# Reading an antibody interface through its side chains

The starting design is an antibody Fv that sits against a helical surface of a pyrophosphorylase from Frankiaceae. Its heavy chain (HC) reaches the target through CDR-H1 and CDR-H3, while its light chain (LC) contributes CDR-L2 and a neighboring framework residue.

Target sequence: MRTVTTPAAMQAAARMGQLLPGLQTTAMNLINHGNTLADPRNWEGPKAQIFRGQIWPEVQHALTDLHSNLTELARGITEINRRTAAAGS

Starting design: VH: QVQLQQSGPRLVRPSQTLSLTCAISGDVFSFLIPVRSWIRQSPSRGLEWLGRTYYNSKWYDDYAVSVKSRITVNPDTSRNQFTLQLNSVTPEDTALYYCARGIGFEYRRIYYFDYWGQGTLVTVSS VL: QSALTQPASVSGSPGQSITISCTGTSSDIGGNNSVSWYQQHPDKAPKVLLYEVKYRPSGVSSRFSGSKSGNTASLTISGLQAEDQADYHCSSLDSSYRVVFGGGTKLTVL

Backbone model:
């Protein structure tokens, strides 16, 4: 099977690559604030206990899965850009 | 994918310093704090965590009690590497040494080691 | 002496389910949910199967499941296959957040 890469595919890869840094920054900020709320020295009470005991751990696991999938996506975007740069040279 | 490549000597004399290097590649995206770790394995002790270093506003390190007086783990961010130095080795330090990346949401809490180096068998012998 | 206790070996036939235990103390397994499991084939580095007691990283088969009760964590492998023959290691964090490992379990597929 030969490789087919259309202009639409190349444009999509470039746009996805532009979005990843902002997503990374947003995820890091969410993690920092969630860790602050999960610290009983900062917030304590019945709702705080539900947050750190149930809500935040589930969010952490979802973000761990997302991190793994986005790592693979970033590698795929890098490969498309490498092929495009080589072809254009 | 992320790869960890180890290098360093495989034979070290007693009382000398064991020094190993771990080079990281393929890490093009992350929003979790990577924890650079060393783990060793021997038939008599199984897997044994030695220590870690990580950056969260500043550099931190933690070491296993058994080696705390003899170990240093040093990052080299300019070359995307980190090293193990274990001083005053004895034949009991003979083991298969791994570098590994830990990931997690807090700098002290490692959910798991997601990538491991290939392993370096280090023999401590006269 | 490993900080966490695992059976030295277990065995099972293809298609069966087996469980590997990992017992610690209230200072490690009993005190937190940072329990992970690793599979290691001969001459290979360990590979993670489970983290935080029961969660599978992307790409790990749903035949691997985990649980914890008191000071004991368990790894269950259902639908046992020949390629499951390997060493299995558990790990946890102690009360000072240091990583501790079990002694390892050799699984033989009969």
């Amino acid at each position: 099977m030969r490789t087919v890469t259309t202009p639409a595919a190349m444009q999509a890869a470039a746009r996805m690559g532009q979005l990843l840094p902002g997503l990374q920054t947003t995820a890091m900020n969410l993690i920092n604030h969630g860790n602050t709320l999960a610290d009983p020295r900062n917030w304590e009470g019945p709702k705080a206990q539900i947050f750190r005991g149930q809500i935040w751990p589930e969010v952490q696991h979802a973000l761990t899965d997302l991190h793994s999938n986005l790592t693979e996506l970033a590698r795929g975007i890098t490969e498309i850009n490498r092929r495009t740069a080589a072809a254009g040279s | 994918q992320v790869q960890l490549q180890q290098s360093g000597p495989r034979l070290v004399r007693p009382s000398q310093t064991l020094s190993l290097t771990c080079a990281i590649s393929g890490d093009v995206f992350s929003f979790l704090i990577p924890v650079r770790s060393w783990i060793r394995q021997s038939p008599s002790r199984g897997l044994e965590w030695l220590g870690r270093t990580y950056y969260n506003s500043k550099w931190y390190d933690d070491y296993a009690v058994s080696v705390k007086s003899r170990i240093t783990v040093n990052p080299d961010t300019s070359r995307n590497q980190f090293t193990l130095q274990l001083n005053s080795v004895t034949p009991e330090d003979t083991a298969l040494y791994y570098c590994a990346r830990g990931i997690g949401f807090e700098y002290r809490r490692i959910y798991y080691f997601d990538y491991w180096g290939q392993g370096t068998l280090v023999t401590v012998s006269s | 002496q490993s900080a966490l206790t695992q059976p030295a070996s277990v065995s099972g036939s293809p298609g069966q389910s087996i469980t590997i235990s990992c017992t610690g103390t209230s200072s490690d397994i009993g005190g937190n949910n940072s329990v992970s499991w690793y599979q290691q084939h001969p001459d290979k580095a360990p590979k993670v199967l489970l983290y935080e007691v029961k969660y599978r990283p992307s790409g790990v088969s749903s035949r691997f499941s985990g649980s914890k009760s008191g000071n004991t964590a368990s790894l269950t492998i259902s639908g046992l296959q020949a390629e499951d023959q390997a060493d299995y290691h558990c790990s946890s964090l102690d009360s000072s957040y240091r990583v501790v490992f079990g002694g390892g379990t050799k699984l033989t597929v009969l």

Numbering runs sequentially along each chain rather than following an antibody scheme. Binder residues carry an HC or LC tag, and untagged residues belong to the target.

In CDR-H1, HC Phe29 lies against target Leu20, Gln24, Leu70 and Ala74, while HC Phe31 nestles among Gln24, Ala27, Ile31, Leu63, Leu66 and His67. HC Ser30 hydrogen-bonds to Gln24 and His67, and HC Leu32 rests on Thr64 and His67. From CDR-H3, HC Phe105 covers Ile31, Gln60 and Leu63, with HC Tyr111 at Gln60 and HC Tyr112 at Thr64. LC Tyr51, LC Glu52 and LC Tyr55 gather around His61.

Every structure and binding change here is computed by a model, and none is measured. Each mutant is built on, and compared with, the current lead, meaning the best design up to that point.

## 1. HC p.Tyr111Arg

What does HC p.Tyr111Arg do to affinity? The model predicts a rise, making this mutant the current lead.

The CDR-H3 tyrosine leans on target Gln60 and hydrogen-bonds to it, whereas arginine only grazes Gln60 and Thr64. A flexible, charged side chain may suit this polar patch, but the sparser contacts do not explain the gain.

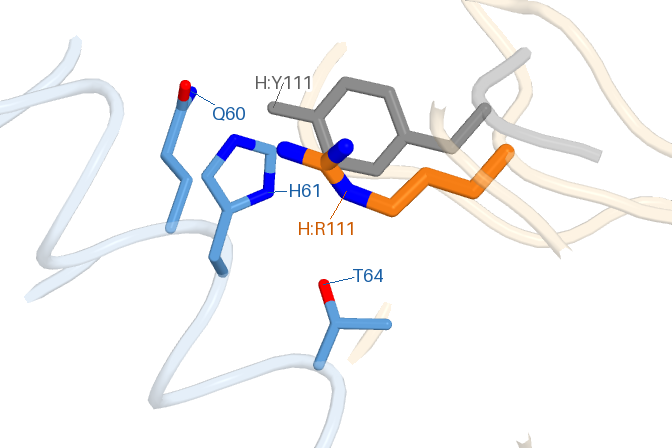
HC p.Tyr111Arg beside target Gln60, His61 and Thr64, with the old side chain in gray, the new one in orange and target residues in blue. These views use one predicted model apiece and draw its polar contacts as dashes; the text counts only contacts that most of the models share.

## 2. HC p.Pro34Leu

How does HC p.Pro34Leu stack up against the current lead? It comes out ahead on predicted binding, and the swap is kept.

Neither residue makes lasting contact with the target from this CDR-H1 position. Proline restricts the backbone, so replacing it may help the loop settle, though that is only an inference.

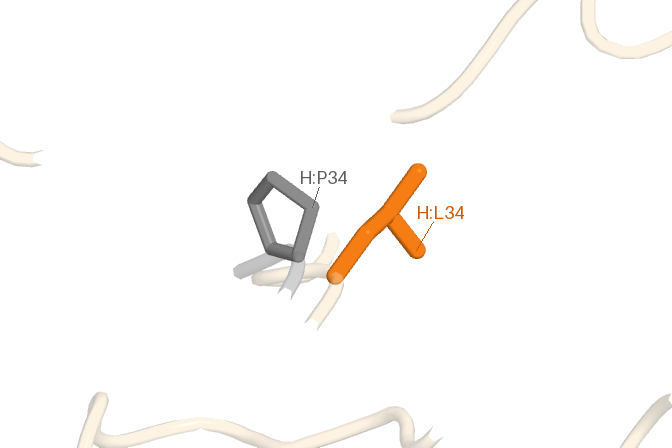
HC p.Pro34Leu, with no target residue near enough to draw.

## 3. HC p.Phe105Thr/p.Glu106Gln

True or false: HC p.Phe105Thr/p.Glu106Gln costs some binding. True, by the model's estimate, so the pair is dropped.

HC Thr105 still reaches target Ile31 and Gln60, adding a hydrogen bond to the latter, but loses the ring's contact with Leu63. HC Gln106 hydrogen-bonds to Asn35, which glutamate only brushes. Elsewhere, HC Leu32 gains contact with Thr64 and LC Tyr55 leaves Pro57. The new polar bonds seem a poor trade for hydrophobic coverage, although the two swaps are not separated here.

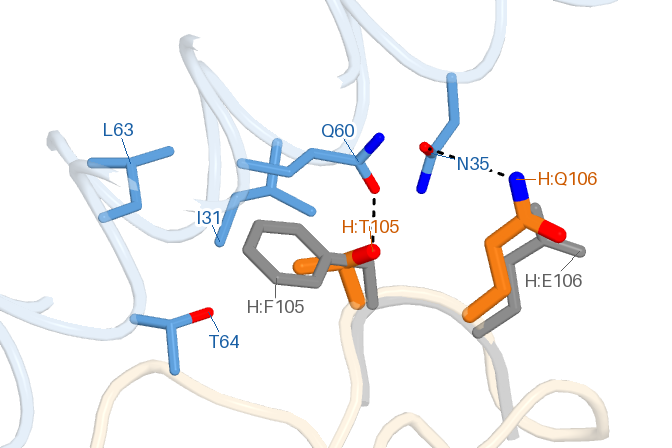
HC p.Phe105Thr/p.Glu106Gln with target Ile31, Asn35, Gln60, Leu63 and Thr64.

## 4. HC p.Phe31His

What happens to affinity with HC p.Phe31His? It is predicted to fall sharply, and the current lead stands.

Phenylalanine fills a largely hydrophobic pocket lined by target Ala27, Ile31, Leu63 and Leu66. With histidine, the model cannot place the binder reliably, so there are no new contacts to read. The smaller, more polar ring probably makes a poor partner for those nonpolar walls.

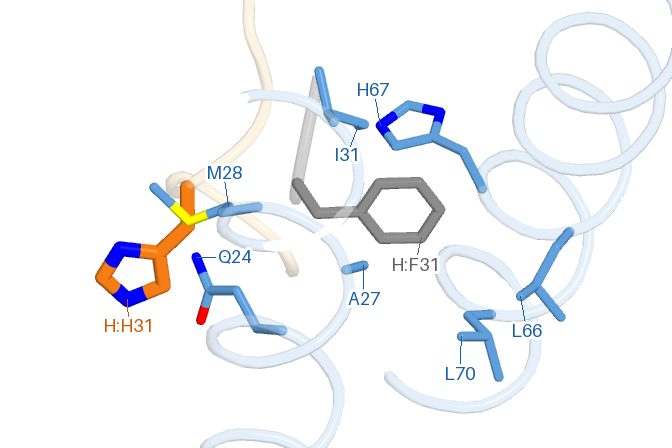
HC p.Phe31His laid onto the earlier design's pose, near target Gln24, Ala27, Ile31, Leu66 and His67.

## 5. LC p.Tyr55Trp

How does LC p.Tyr55Trp compare with the current lead? It is roughly level in computed binding, so tyrosine stays.

Tryptophan keeps this CDR-L2 position against target Glu58 and His61, but gives up the Pro57 contact and the hydrogen bond to Glu58. HC Phe29 also loses a backbone hydrogen bond it now makes to Thr71 in the current lead. Either these interactions matter little or the broader ring compensates.

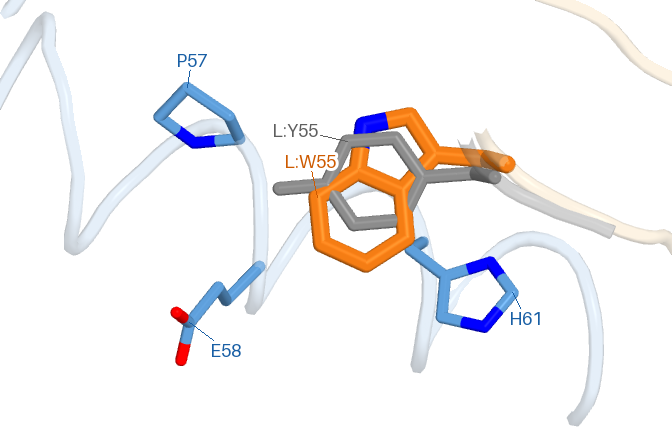
LC p.Tyr55Trp with target Pro57, Glu58 and His61.

## 6. HC p.Phe31His/p.Phe105Met

True or false: HC p.Phe31His/p.Phe105Met weakens binding. True, and the predicted loss is large, so neither swap is kept.

Both phenylalanines touch target Ile31 and Leu63, and without them no dependable pose emerges. The histidine swap is already very costly alone, so this mutant says little about whether flexible, nonpolar methionine could serve in CDR-H3.

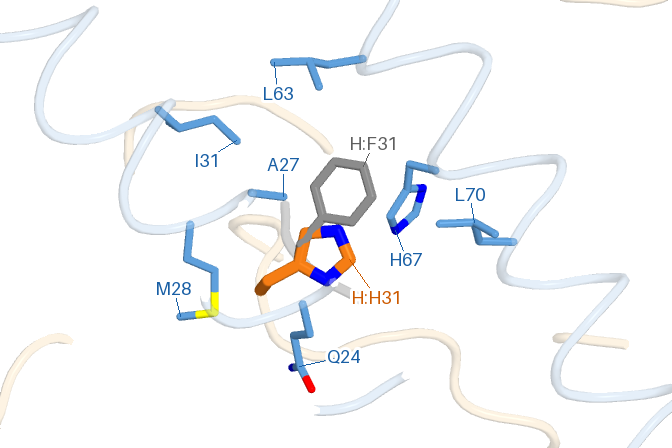
HC p.Phe31His from the double mutant, laid onto the earlier design's pose near target Gln24, Ala27, Ile31, Leu63 and His67.

## 7. HC p.Val28Phe

What does HC p.Val28Phe do to affinity? Nothing meaningful in the model, and valine remains.

In CDR-H1, valine touches target Ala74, while the longer phenylalanine reaches Arg75 and Thr78 instead. The backbone bond from HC Phe29 to Thr71 again disappears. This looks like an even exchange of peripheral contacts.

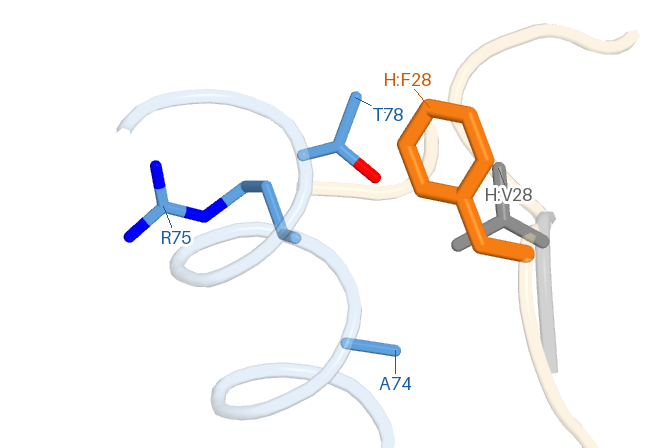
HC p.Val28Phe with target Ala74, Arg75 and Thr78.

## 8. HC p.Leu32Gln

Where does HC p.Leu32Gln land relative to the current lead? Far behind on predicted binding, so it is set aside.

Leucine lies against target His67, right beside HC Phe31. The glutamine mutant has no trustworthy placement. Its amide may be costly to shield from water in a spot where leucine offers plain hydrocarbon.

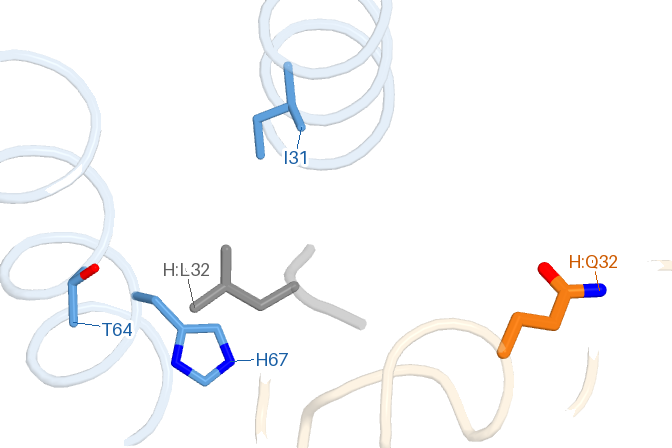
HC p.Leu32Gln overlaid on the earlier design's pose, with target Ile31, Thr64 and His67.

## 9. HC p.Phe29Asn/LC p.Tyr55Ile

True or false: HC p.Phe29Asn/LC p.Tyr55Ile gives up binding. True, the computed drop is steep, and the current lead is unchanged.

The pair removes one ring from the patch around target Leu20 and Leu70, and another from Pro57, Glu58 and His61. The resulting pose is too uncertain to interpret. Small, polar asparagine seems ill suited to the leucines, and isoleucine lacks a hydroxyl for Glu58, but the blame cannot be divided.

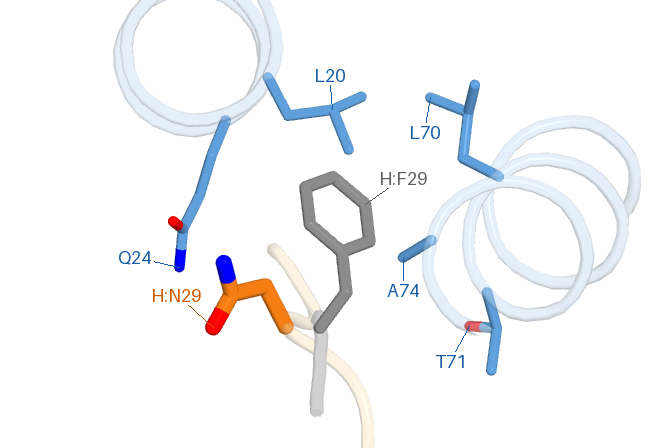
HC p.Phe29Asn overlaid on the earlier design's pose, with target Leu20, Gln24, Leu70, Thr71 and Ala74.

## 10. LC p.Pro57Tyr

How does LC p.Pro57Tyr affect affinity? It lowers the predicted affinity, so proline stays.

This CDR-L2 proline skims target Asp65, and tyrosine merely skims Ser68. Backbone hydrogen bonds vanish elsewhere, between LC Ser58 and Asp65 and between HC Phe29 and Thr71. Since the latter also goes missing in neutral mutants, a likelier explanation is that proline holds its neighbor LC Ser58 in position.

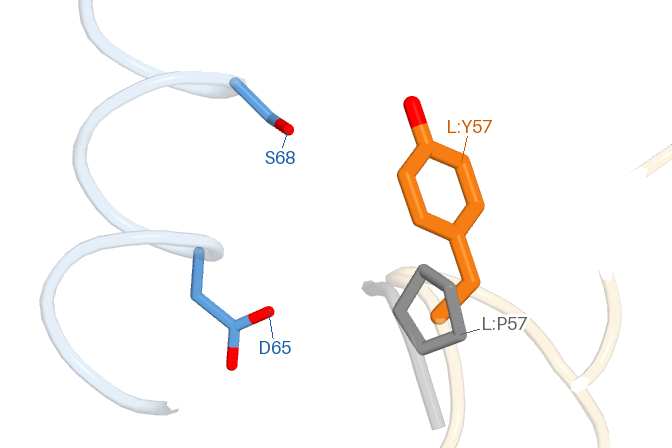
LC p.Pro57Tyr with target Asp65 and Ser68.

## 11. HC p.Ser30Asn/p.Phe31Leu

How does HC p.Ser30Asn/p.Phe31Leu fare against the current lead? It trails badly in modelled binding and is dropped.

HC Asn30 keeps the backbone bond to target Gln24, but its side chain also bonds to Gln24, where serine's reaches His67. HC Leu31 retains Ala27, Leu66 and His67, adding Leu23, Leu70 and a backbone bond to His67, yet loses Gln24, Ile31 and Leu63. HC Phe29 loses its bond to Thr71. Leucine may fill the pocket less well than a flat ring, though either swap could be responsible.

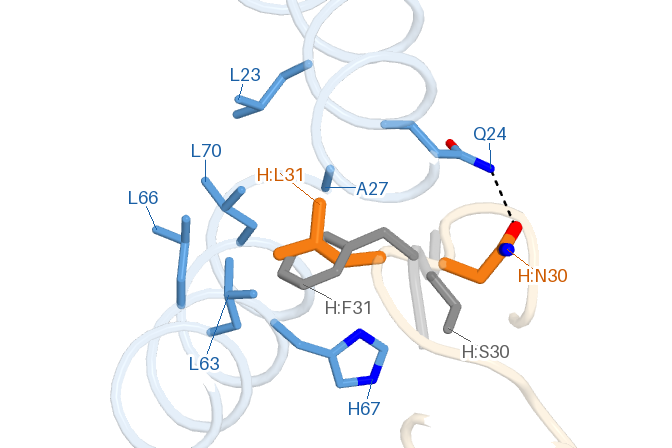
HC p.Ser30Asn/p.Phe31Leu with target Leu23, Gln24, Ala27, Leu63, Leu66, His67 and Leu70.

## 12. HC p.Leu32Arg

True or false: HC p.Leu32Arg loosens the binder's hold. True, the model expects a severe loss, and leucine is retained.

Leucine's contact with target His67 gives way to a complex the model cannot settle. Arginine is longer and charged, and together with the glutamine result this suggests the position needs a nonpolar side chain.

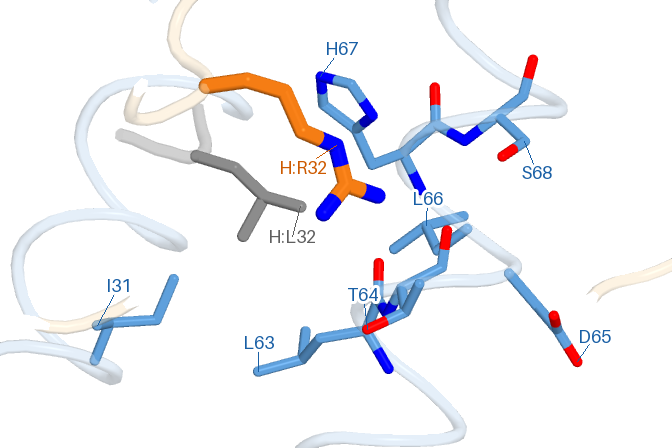
HC p.Leu32Arg placed on the earlier design's pose, near target Ile31, Leu63, Thr64, His67 and Ser68.

## 13. HC p.Phe105Ile

What does HC p.Phe105Ile do to affinity? The prediction is a decrease, so the ring stays.

Isoleucine preserves contact with target Ile31 and Gln60 and the backbone bond to Asn35 but, like threonine, misses Leu63. HC Glu106 gains contact with Asn35 and HC Arg111 bonds to Thr64, while LC Tyr55 leaves Pro57 and LC Ser58 loses its bond to Asp65. Being hydrophobic is apparently not enough here, and reach seems to matter too.

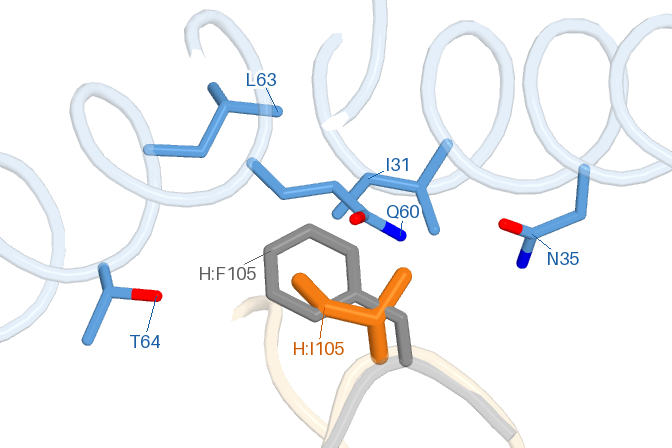
HC p.Phe105Ile with target Ile31, Asn35, Gln60, Leu63 and Thr64.

## 14. HC p.Phe29Ile

How does HC p.Phe29Ile measure up to the current lead? It falls far short in predicted binding and is not kept.

Phenylalanine spans target Leu20, Gln24, Leu70 and Ala74, while the isoleucine mutant yields no convincing pose. A shorter, branched side chain probably cannot bridge that patch, despite being nonpolar.

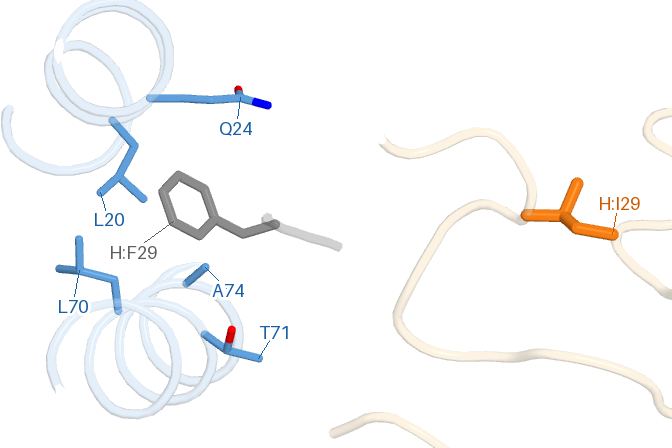
HC p.Phe29Ile placed on the earlier design's pose, with target Leu20, Gln24, Leu70, Thr71 and Ala74.

## 15. HC p.Val35Ile/p.Tyr112Phe

True or false: HC p.Val35Ile/p.Tyr112Phe costs some binding. False, predicted binding improves, and this mutant becomes the current lead.

Neither HC Val35 nor HC Ile35 makes steady target contact, and HC Phe112 rests on Thr64 as the tyrosine does. The additions appear on the other chain, where LC Tyr51 hydrogen-bonds to Thr64 and LC Ser58 settles against Asp65. An extra carbon in CDR-H1 or a missing hydroxyl in CDR-H3 may subtly adjust how the Fv sits, but neither swap can claim the credit alone.

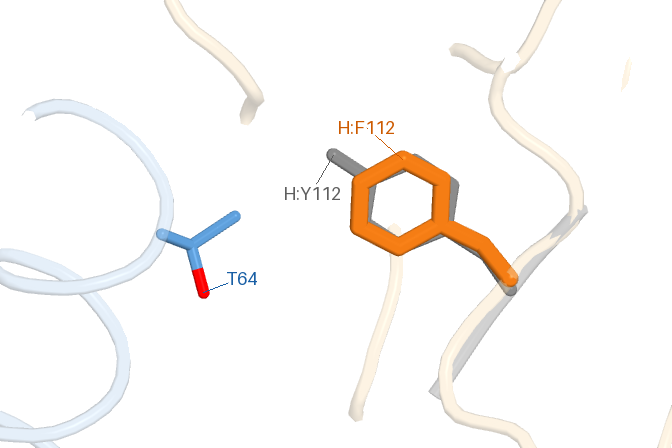
HC p.Tyr112Phe with target Thr64.

## 16. HC p.Phe31Arg

What effect does HC p.Phe31Arg have on affinity? Computed affinity plunges, and the swap is rejected.

The ring's fit among target Ala27, Ile31, Leu63 and Leu66 is replaced by no reliable arrangement. Burying a charge among these residues is likely expensive, in keeping with the poor showing of polar histidine.

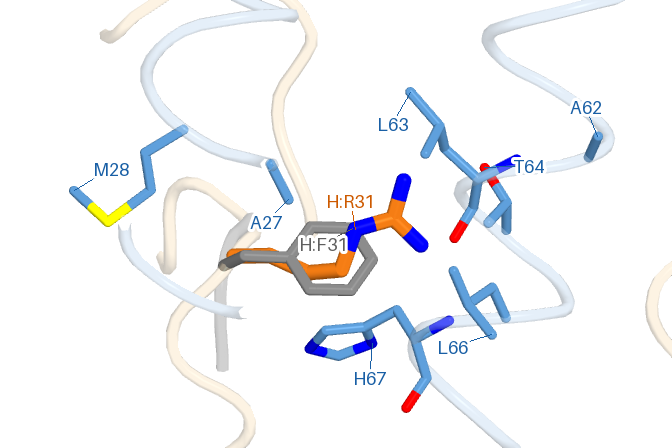
HC p.Phe31Arg laid onto the earlier design's pose, near target Ala27, Met28, Leu63, Leu66 and His67.

## 17. HC p.Val28Phe

How does HC p.Val28Phe stack up now that the current lead has changed? It is again about level in predicted binding, so valine stays.

This time phenylalanine gives up valine's contact with target Ala74 and finds no steady replacement. That it makes so little difference suggests this side chain contributes little to the interface.

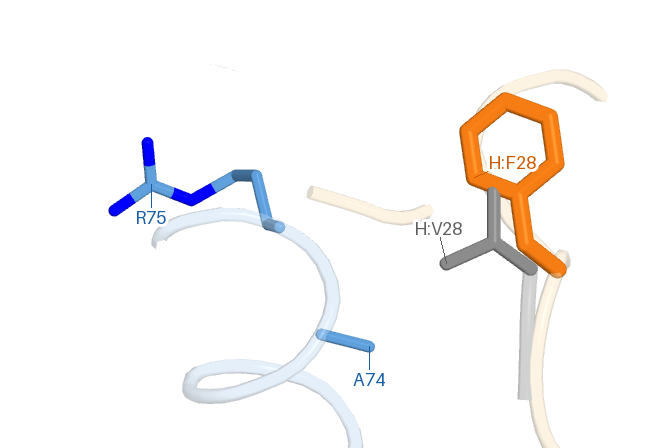
HC p.Val28Phe with target Ala74 and Arg75.

## The resulting design

The best design is mutant 15, which carries HC p.Pro34Leu/p.Val35Ile/p.Tyr111Arg/p.Tyr112Phe. Its predicted binding is far better than the starting design's, and its interface is modelled with confidence.

Final design: VH: QVQLQQSGPRLVRPSQTLSLTCAISGDVFSFLILIRSWIRQSPSRGLEWLGRTYYNSKWYDDYAVSVKSRITVNPDTSRNQFTLQLNSVTPEDTALYYCARGIGFEYRRIRFFDYWGQGTLVTVSS VL: QSALTQPASVSGSPGQSITISCTGTSSDIGGNNSVSWYQQHPDKAPKVLLYEVKYRPSGVSSRFSGSKSGNTASLTISGLQAEDQADYHCSSLDSSYRVVFGGGTKLTVL

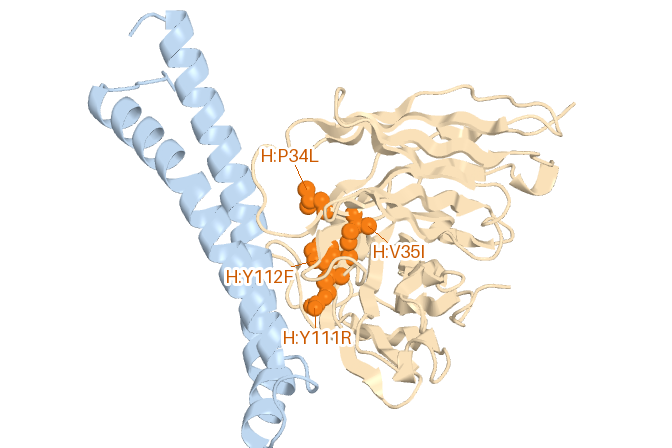
The whole final complex, with the target in pale blue, the binder in pale orange and side chains that differ from the start as orange spheres.

## What this target wants from a binder

The predictions favor a hydrophobic core built on phenylalanines: HC Phe29 across target Leu20 and Leu70, HC Phe31 in the pocket of Ala27, Ile31, Leu63 and Leu66, and HC Phe105 reaching from Ile31 to Leu63. Beside them, they favor nonpolar HC Leu32 against His67.

Around that core, the preferred design makes hydrogen bonds from HC Ser30 to Gln24 and His67, HC Arg111 to Gln60, LC Tyr51 to His61 and Thr64, LC Tyr55 to Glu58, and the LC Ser58 backbone to Asp65. There is some freedom at the edges, where HC position 28 accepts valine or phenylalanine and LC position 55 accepts tyrosine or tryptophan. Residues with little or no target contact matter too: the model prefers HC Leu34 and LC Pro57, as well as HC Ile35 when paired with HC Phe112 on Thr64.

The predictions argue against polar or charged side chains at HC positions 31 and 32, and against trading the core rings for smaller aliphatic groups. In these mutants, extra hydrogen bonds never make up for a lost core ring.